# Fitting a nanobody to an acidic site on CT_335

How does a binder cover a surface crowded with carboxylates? These groups are costly to pull away from water, and here they lie among nonpolar side chains and exposed backbone, each with different chemical needs. The site belongs to the nucleoid-associated protein CT_335 of Chlamydiaceae. Nothing here was measured: all structures and effects on binding are computed predictions.

Target sequence: MGSGYAKKKKEAKLMERQFMEMEASLEQKRFSGEAGNGLVSVTINGKCDLVDVRIKPDCLDPEDPEVVADLFRAAFKAAKAALDSEMSAMQMGMPF

Starting nanobody: EVQLVESGGGLVQPGGSLRLSCAASGRTDGIRLNGWFRQAPGKGRELVASITARTRRTYYPDSVEGRFTISRDNAKRMVYLQMNSLRAEDTAVYYCAAFVRLSSYDSEDYWGQGTQVTVSS

Modelled complex:
């Protein structure tokens, strides 16, 4: 059982390293979505953190703030769809 | 679902005027914003006018401000772009666009097929 214990400990350390590398990789990934042909643009990372929002003044109406809110929601939904699509592809390509 | 059809493009001399029309059909009650965009050869698509559906607040970039006017006619389901004092650099394909709220959670952009405007002597 000594060689089995050492082998399991080595495998656990490899898994931990691979998880930390995957997490760092997710933080570096970028997924963008737009609405209104770029009037609002949203960028998230692989952990779904918001890393950038761009809003053109072309859509700003102080008497109707729902316009820019709707644009933001649509842009975020598009960015999230891109993230979800890549995560699904990564899962299908991984051996288990 | 919304369909947009542009009309009124053509050939015009510098300094001339042209009025573009955009007919909207389908479920148009969700339109939140209308825009006119243009794309010249070798360039990206750029906004030239926008109007909010509820309050009709308009926006124009500096390149066309004072020359172009966007307007809506809700009864006719039409959006117009009046273009005055046209210049050669206004030559482009012009697109009508609408940002439409489909539900409390879902919104989408719709585009026409484009109409050519050519300003040439």
């Amino acid at each position: 059982m000594g060689s089995g214990y050492a082998k399991k400990k080595k495998e656990a350390k490899l898994m931990e390293r691979q998880f930390m590398e995957m997490e760092a990789s997710l933080e570096q990934k970028r997924f963008s979505g737009e609405a209104g042909n770029g009037l609002v643009s949203v960028t998230i990372n692989g952990k779904c953190d918001l890393v950038d929002v761009r809003i053109k003044p072309d859509c700003l109406d102080p008497e109707d703030p729902e316009v820019v809110a709707d644009l933001f929601r649509a842009a975020f939904k598009a960015a999230k769809a891109a993230l979800d699509s890549e995560m699904s592809a990564m899962q299908m390509g991984m051996p288990f | 679902e919304v369909q947009l059809v542009e009309s009124g493009g053509g050939l015009v001399q510098p300094g001339g005027s042209l009025r573009l029309s955009c007919a909207a059909s389908g479920r148009t009650d969700g339109i939140r914003l209308n825009g006119w965009f243009r794309q010249a050869p070798g360039k990206g698509r750029e906004l030239v006018a926008s109007i909010t559906a509820r309050t009709r607040r308009t926006y124009y970039p500096d390149s066309v401000e004072g020359r172009f006017t966007i307007s809506r006619d809700n009864a006719k389901r039409m959006v117009y772009l009046q273009m005055n004092s046209l210049r050669a650099e206004d030559t482009a394909v012009y697109y009508c666009a609408a940002f439409v709220r489909l539900s409390s959670y879902d919104s989408e952009d719709y585009w026409g097929q484009g109409t050519q405007v050519t300003v040439s002597s």

Numbering runs sequentially along each chain and follows no antibody convention. Target residues are marked as such, and all others belong to the nanobody. Each mutant is made from, and compared with, the parent sequence, meaning the best design so far.

## The CDR loops and the target helix

Problem: What does Y105→W/D106→Q do in CDR3?

Solution: Computed binding stays about level, so the parent sequence is kept. Y105 only grazes target R73 and K77, and the larger tryptophan merely brushes the lysine. Neutral glutamine gives up the salt bridge from D106 to target K77. Nearby, R101 loses its bridge to target E66 and settles against target D70. Neither bridge appears essential in this combination.

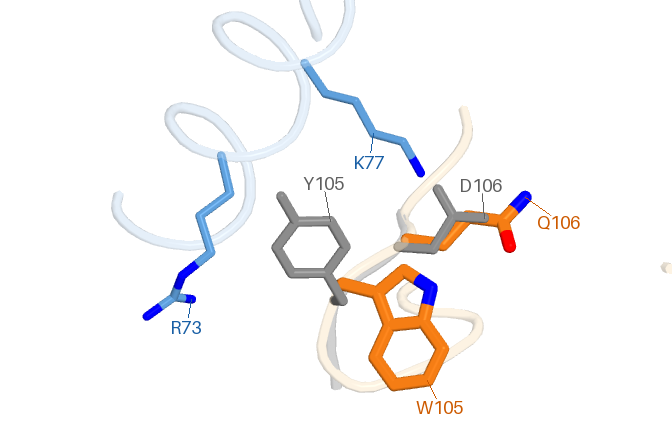
Y105→W/D106→Q is shown with old side chains in gray, new ones in orange, and target R73 and K77 in blue. These views use one predicted model apiece and draw its polar contacts as dashes; the text counts only contacts that most of the models share.

Problem: How does R57→Y/F99→P, spanning CDR2 and CDR3, fare?

Solution: It is predicted to weaken binding greatly. In the parent sequence, R57 hydrogen-bonds to the backbone of target L60 and rests on target D61 and P62, while F99 lies against target D70, L71 and A74. The mutant cannot be placed reliably. Proline removes an aromatic surface and constrains the backbone, but either replacement could be responsible.

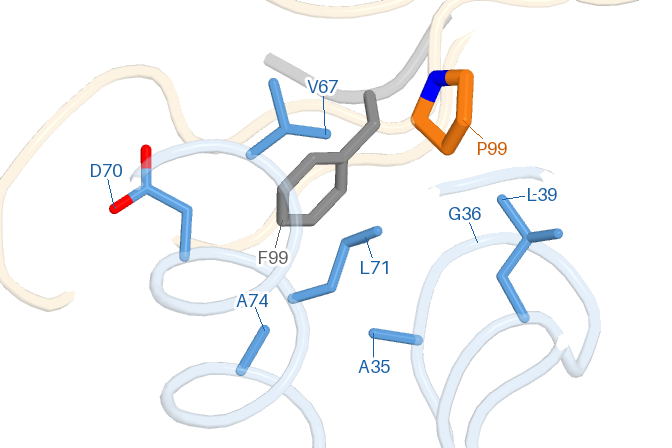
F99→P is shown near target residues including D70, L71 and A74.

Problem: What follows from R101→L alone in CDR3?

Solution: Computed binding goes down sharply. R101 forms salt bridges with target E66 and D70, despite lying near the positive target R73. With leucine, no dependable complex emerges. A short nonpolar side chain probably suits this charged stretch of helix poorly.

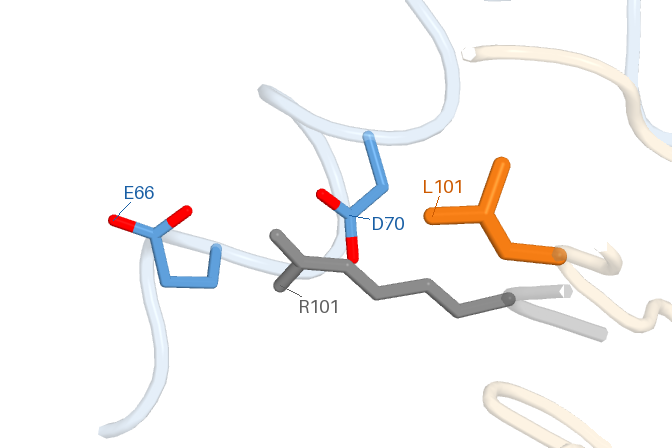
R101→L is shown beside target E66 and D70.

Problem: What is the effect of R32→L/D109→E, in CDR1 and CDR3?

Solution: The pair is computed to be unfavorable. R32 pairs with target D64, E66 and D70, and D109 hydrogen-bonds to the backbone of target G36. Leucine cannot form salt bridges, and glutamate pushes its carboxylate farther out. The mutant's placement is uncertain, and the two effects cannot be separated.

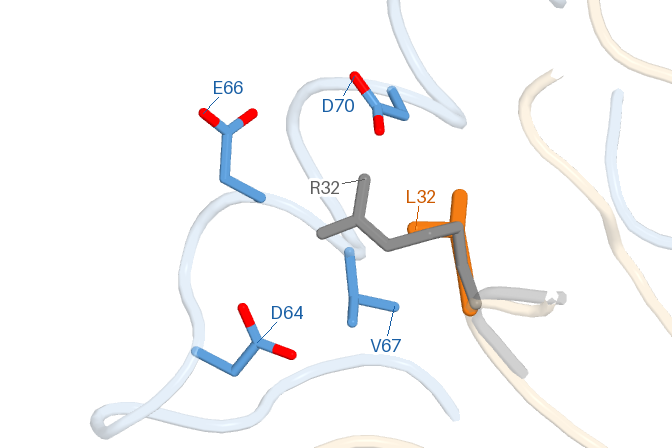
R32→L is shown with target D64, E66, V67 and D70.

Problem: What happens when F99→W enlarges an aromatic side chain in CDR3?

Solution: This replacement is predicted to weaken binding severely. Phenylalanine fits against target D70, L71 and A74, whereas tryptophan yields no trustworthy arrangement. Aromatic character alone is evidently insufficient, and the larger ring system may not fit.

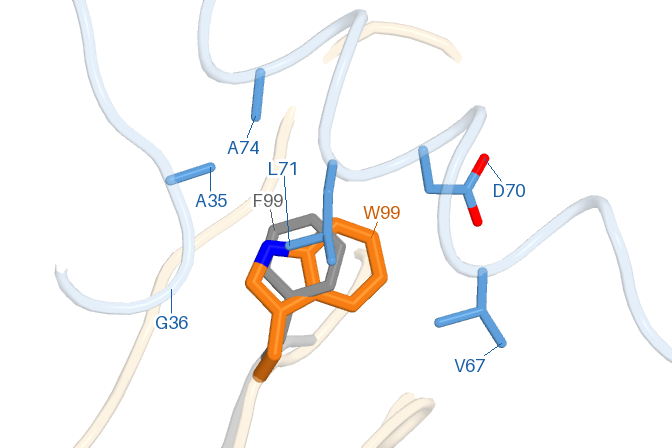
F99→W is shown among target residues including V67, D70, L71 and A74.

Problem: Does removing a CDR3 side chain with Y105→G matter?

Solution: Predicted binding is essentially unchanged. Tyrosine only skims target R73 and K77, and glycine stays marginally in touch with the arginine, while D106 gains packing against target K77. The ring seems to contribute little here.

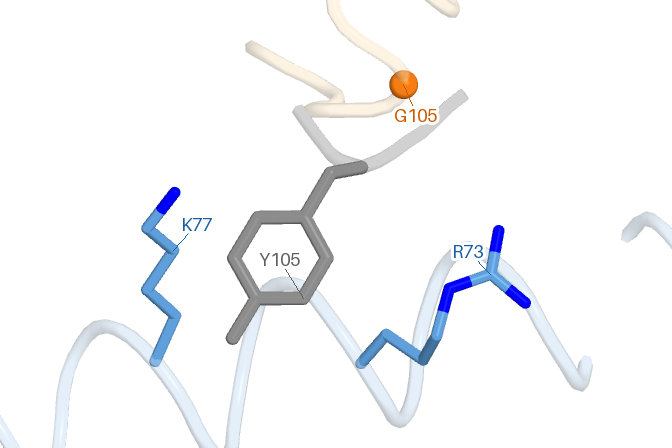
Y105→G is shown next to target R73 and K77.

## Around target D58

Problem: How does L33→R in CDR1 affect the complex?

Solution: Computed binding goes down. Leucine sits loosely near target L39, C59, V67 and L71. Arginine presses against target L39 and C59 and hydrogen-bonds to the backbone of target D58. However, L47 and S50 lose their contacts with that aspartate, and T52 loses its packing against target D61. Disturbing these neighbors and putting a charge in nonpolar surroundings may outweigh the gains.

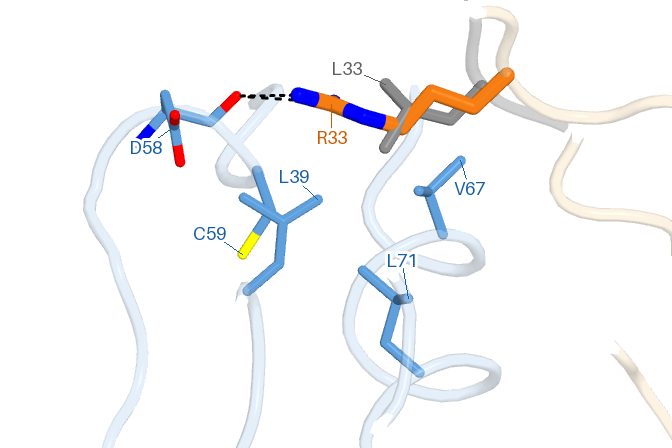
L33→R is shown with target L39, D58, C59, V67 and L71.

Problem: What do the smaller polar residues of R57→T/F99→N do in CDR2 and CDR3?

Solution: They are computed to be strongly unfavorable, and the binding geometry becomes uncertain. Threonine lacks arginine's reach toward the backbone of target L60, and asparagine cannot offer a phenyl ring to target L71 and A74. A need for phenylalanine would fit every mutant at position 99, though position 57 may also contribute.

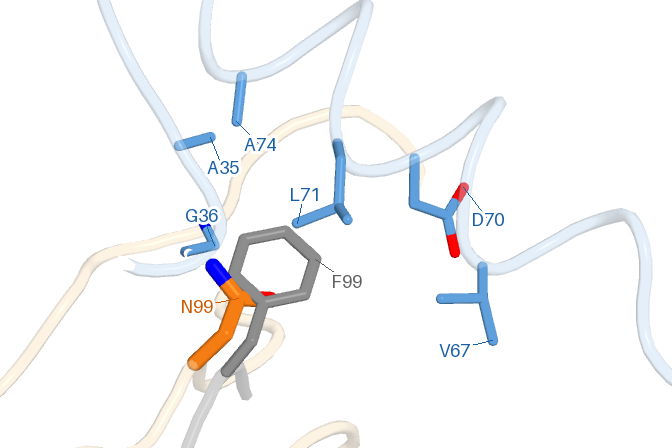
F99→N is shown facing target residues including D70, L71 and A74.

Problem: What comes of Y59→N/S104→R, in CDR2 and CDR3?

Solution: Computed binding goes up, and this mutant becomes the parent sequence. Tyrosine lies against target P57 and D58 and hydrogen-bonds to the latter. Asparagine stays against target D58 but bonds to its backbone. Position 104 only grazes target R73 before and after, and R101 loses its salt bridge to target D70. The backbone bond is a plausible source of the gain, but neither replacement is tested alone.

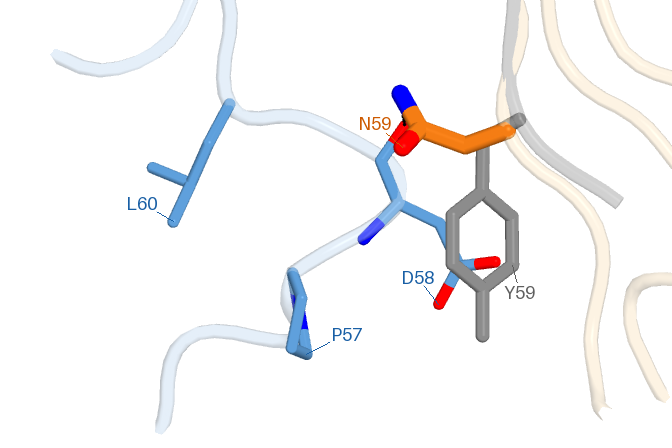
Y59→N is shown beside target P57, D58 and L60.

## CDR3 and the target loop at G36

Problem: What does D109→M do late in CDR3?

Solution: It is computed to be roughly neutral and is not carried forward. Methionine keeps the packing against target G36 but loses the backbone hydrogen bond, which therefore seems dispensable.

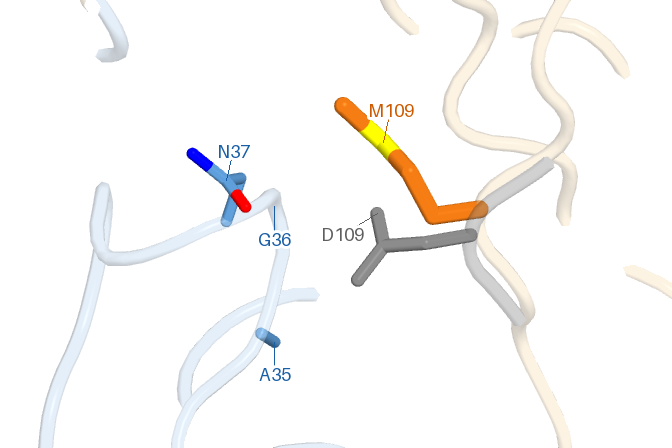
D109→M is shown with target A35, G36 and N37.

Problem: How does the new parent sequence respond to R104→L in CDR3?

Solution: Computed binding holds steady, and R104 stays. Both side chains scarcely reach target R73, and R101 regains its bridge to target D70 without a net benefit. This tolerance at position 104 suggests that the earlier gain does not depend on a positive charge there.

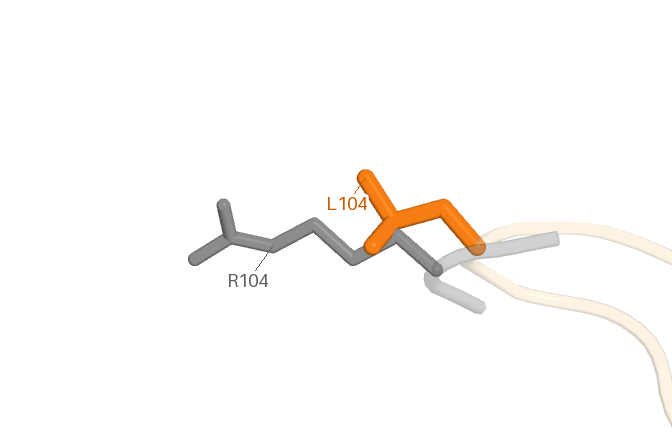
R104→L is shown with no target residue close enough to be drawn.

Problem: What about Y105→D/D109→S, both in CDR3?

Solution: Together they are predicted to weaken binding. In this parent sequence, Y105 leans on target R73, and its backbone hydrogen-bonds to target K77. Aspartate keeps only the backbone bond. Serine loses the hydrogen bond and most of the contact with target G36. Reduced packing at both places may explain the decline, as may the relocated negative charge.

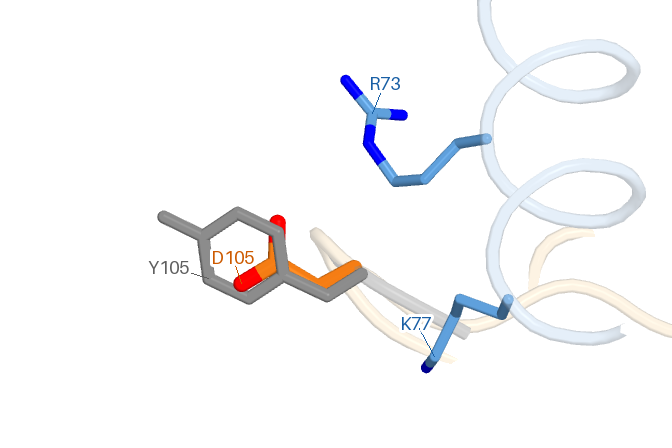
Y105→D is shown near target R73 and K77.

Problem: How does CDR3 take R101→W/D106→E?

Solution: Computed binding falls steeply, and no reliable complex is obtained. In the parent sequence, D106 pairs with target K77, while R101 only brushes target D70, so lost salt bridges from position 101 cannot explain the result. Tryptophan's bulk may be at fault, but glutamate's added length cannot be excluded.

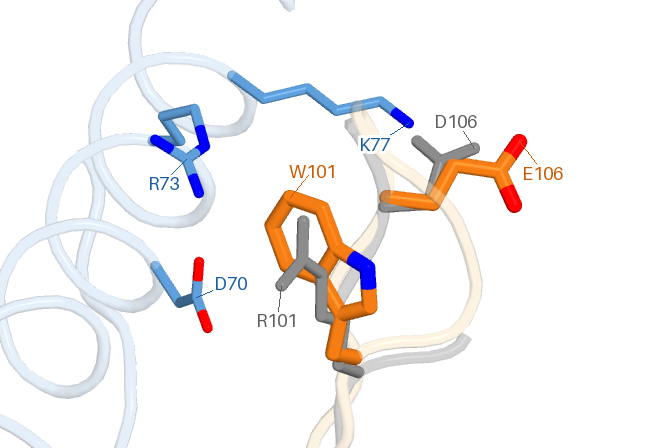
R101→W/D106→E is shown with target D70, R73 and K77.

## CDR1 and CDR2 along the acidic stretch

Problem: What results from R32→N/D109→L, in CDR1 and CDR3?

Solution: The combination is computed to be highly unfavorable. The salt bridges from R32 to target D64 and D70 give way to a hydrogen bond with target D70. L109 rests on target G36 and N37 without the backbone bond, and L33 gains contact with target V67. Since methionine is tolerated at 109, position 32 is the likelier cause, though this is not isolated.

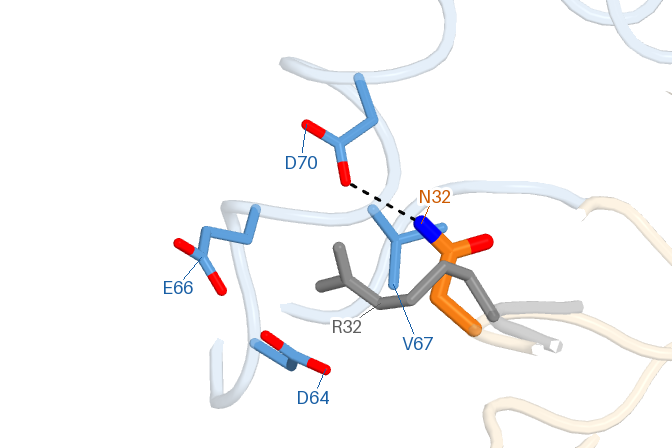
R32→N is shown among target D64, E66, V67 and D70.

Problem: What happens with R32→E/T52→N, which reverses a CDR1 charge and alters CDR2?

Solution: The mutant is predicted to strengthen binding and becomes the parent sequence. T52 touches and hydrogen-bonds to target D61, whereas N52 bonds to both target D61 and D64. E32 gives up arginine's salt bridges and lies against target V67 and D70, close to the latter's like charge. L33 gains packing with target V67, and R57 loses it with target P62. The added hydrogen bond and packing may offset the repulsion, but the credit cannot be divided. A positive charge at 32 is evidently not required in this setting.

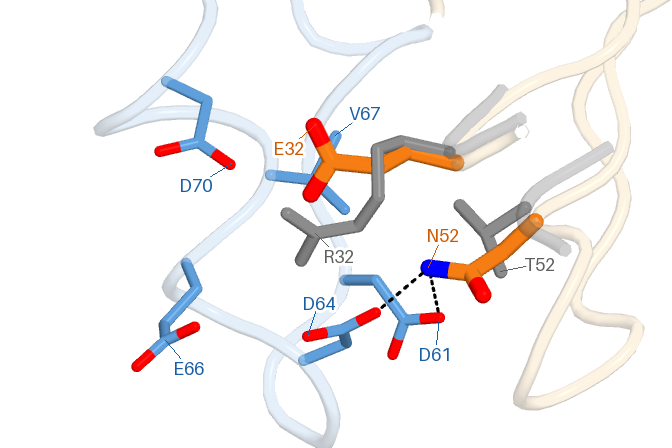
R32→E/T52→N is shown with target D61, D64, E66, V67 and D70.

Problem: What does shortening side chains in CDR1 and CDR3 with E32→D/F99→S do?

Solution: Computed binding goes down. D32 keeps its contact with target V67 and stays near the charge of target D70, but no longer packs against that residue. Serine loses phenylalanine's contacts along the helix and only skims target G36 and L71. Y105 also loses its packing against target R73, and new contacts from L33, R101 and D109 do not compensate. Loss of the ring is a likely contributor.

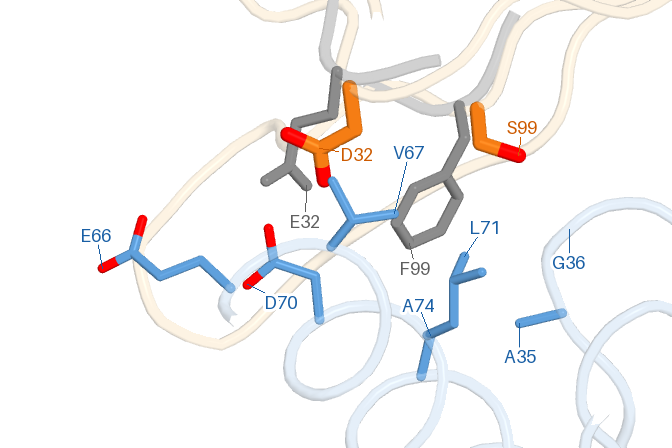
E32→D/F99→S is shown near target residues including V67, D70, L71 and A74.

Problem: How does S50→L in CDR2 fare?

Solution: It is computed to be favorable and is carried forward. Serine hydrogen-bonds to the backbone of target D58, whereas leucine nestles against target L39, D58 and C59. Covering this partly nonpolar patch appears to be worth more than the lost bond.

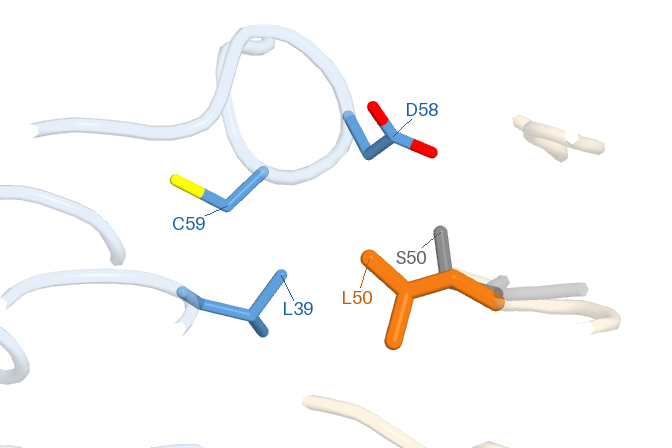
S50→L is shown beside target L39, D58 and C59.

## The whole interface

The best design carries R32→E/S50→L/T52→N/Y59→N/S104→R. Its predicted binding is far better than that of the starting nanobody, and its interface is modelled with confidence.

Final sequence: EVQLVESGGGLVQPGGSLRLSCAASGRTDGIELNGWFRQAPGKGRELVALINARTRRTNYPDSVEGRFTISRDNAKRMVYLQMNSLRAEDTAVYYCAAFVRLSRYDSEDYWGQGTQVTVSS

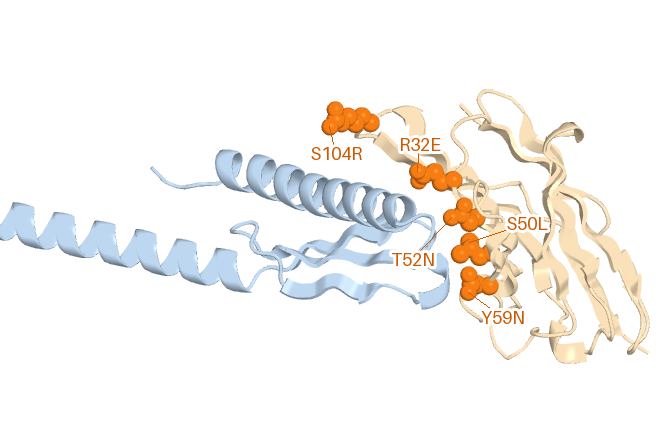
The final complex is shown with the target in pale blue, the nanobody in pale orange, and side chains that differ from the start as orange spheres.

The predictions favor keeping F99 against target D70, L71 and A74, and R101 beside target E66 and D70. Every mutant that alters either fares worse, although the salt bridges of R101 come and go without tracking the outcome. They also favor leucine at 50, over target L39 and C59.

Along the acidic stretch, the predictions favor polar side chains in CDR2. N52, introduced together with E32, hydrogen-bonds to target D61 and D64, alongside the untested R54 and T55. N59, introduced with R104, rests on target D58, though its backbone bond is absent from the final model. Positions 104, 105 and 109 each tolerate a single replacement, but changing 105 and 109 together to aspartate and serine is computed to be unfavorable.

The predictions argue against arginine at 33, leucine at 101 and tryptophan at 99, and probably against small side chains at 99 too. Despite the site's acidity, they favor well-fitted packing and well-placed polar groups over simply adding positive charge.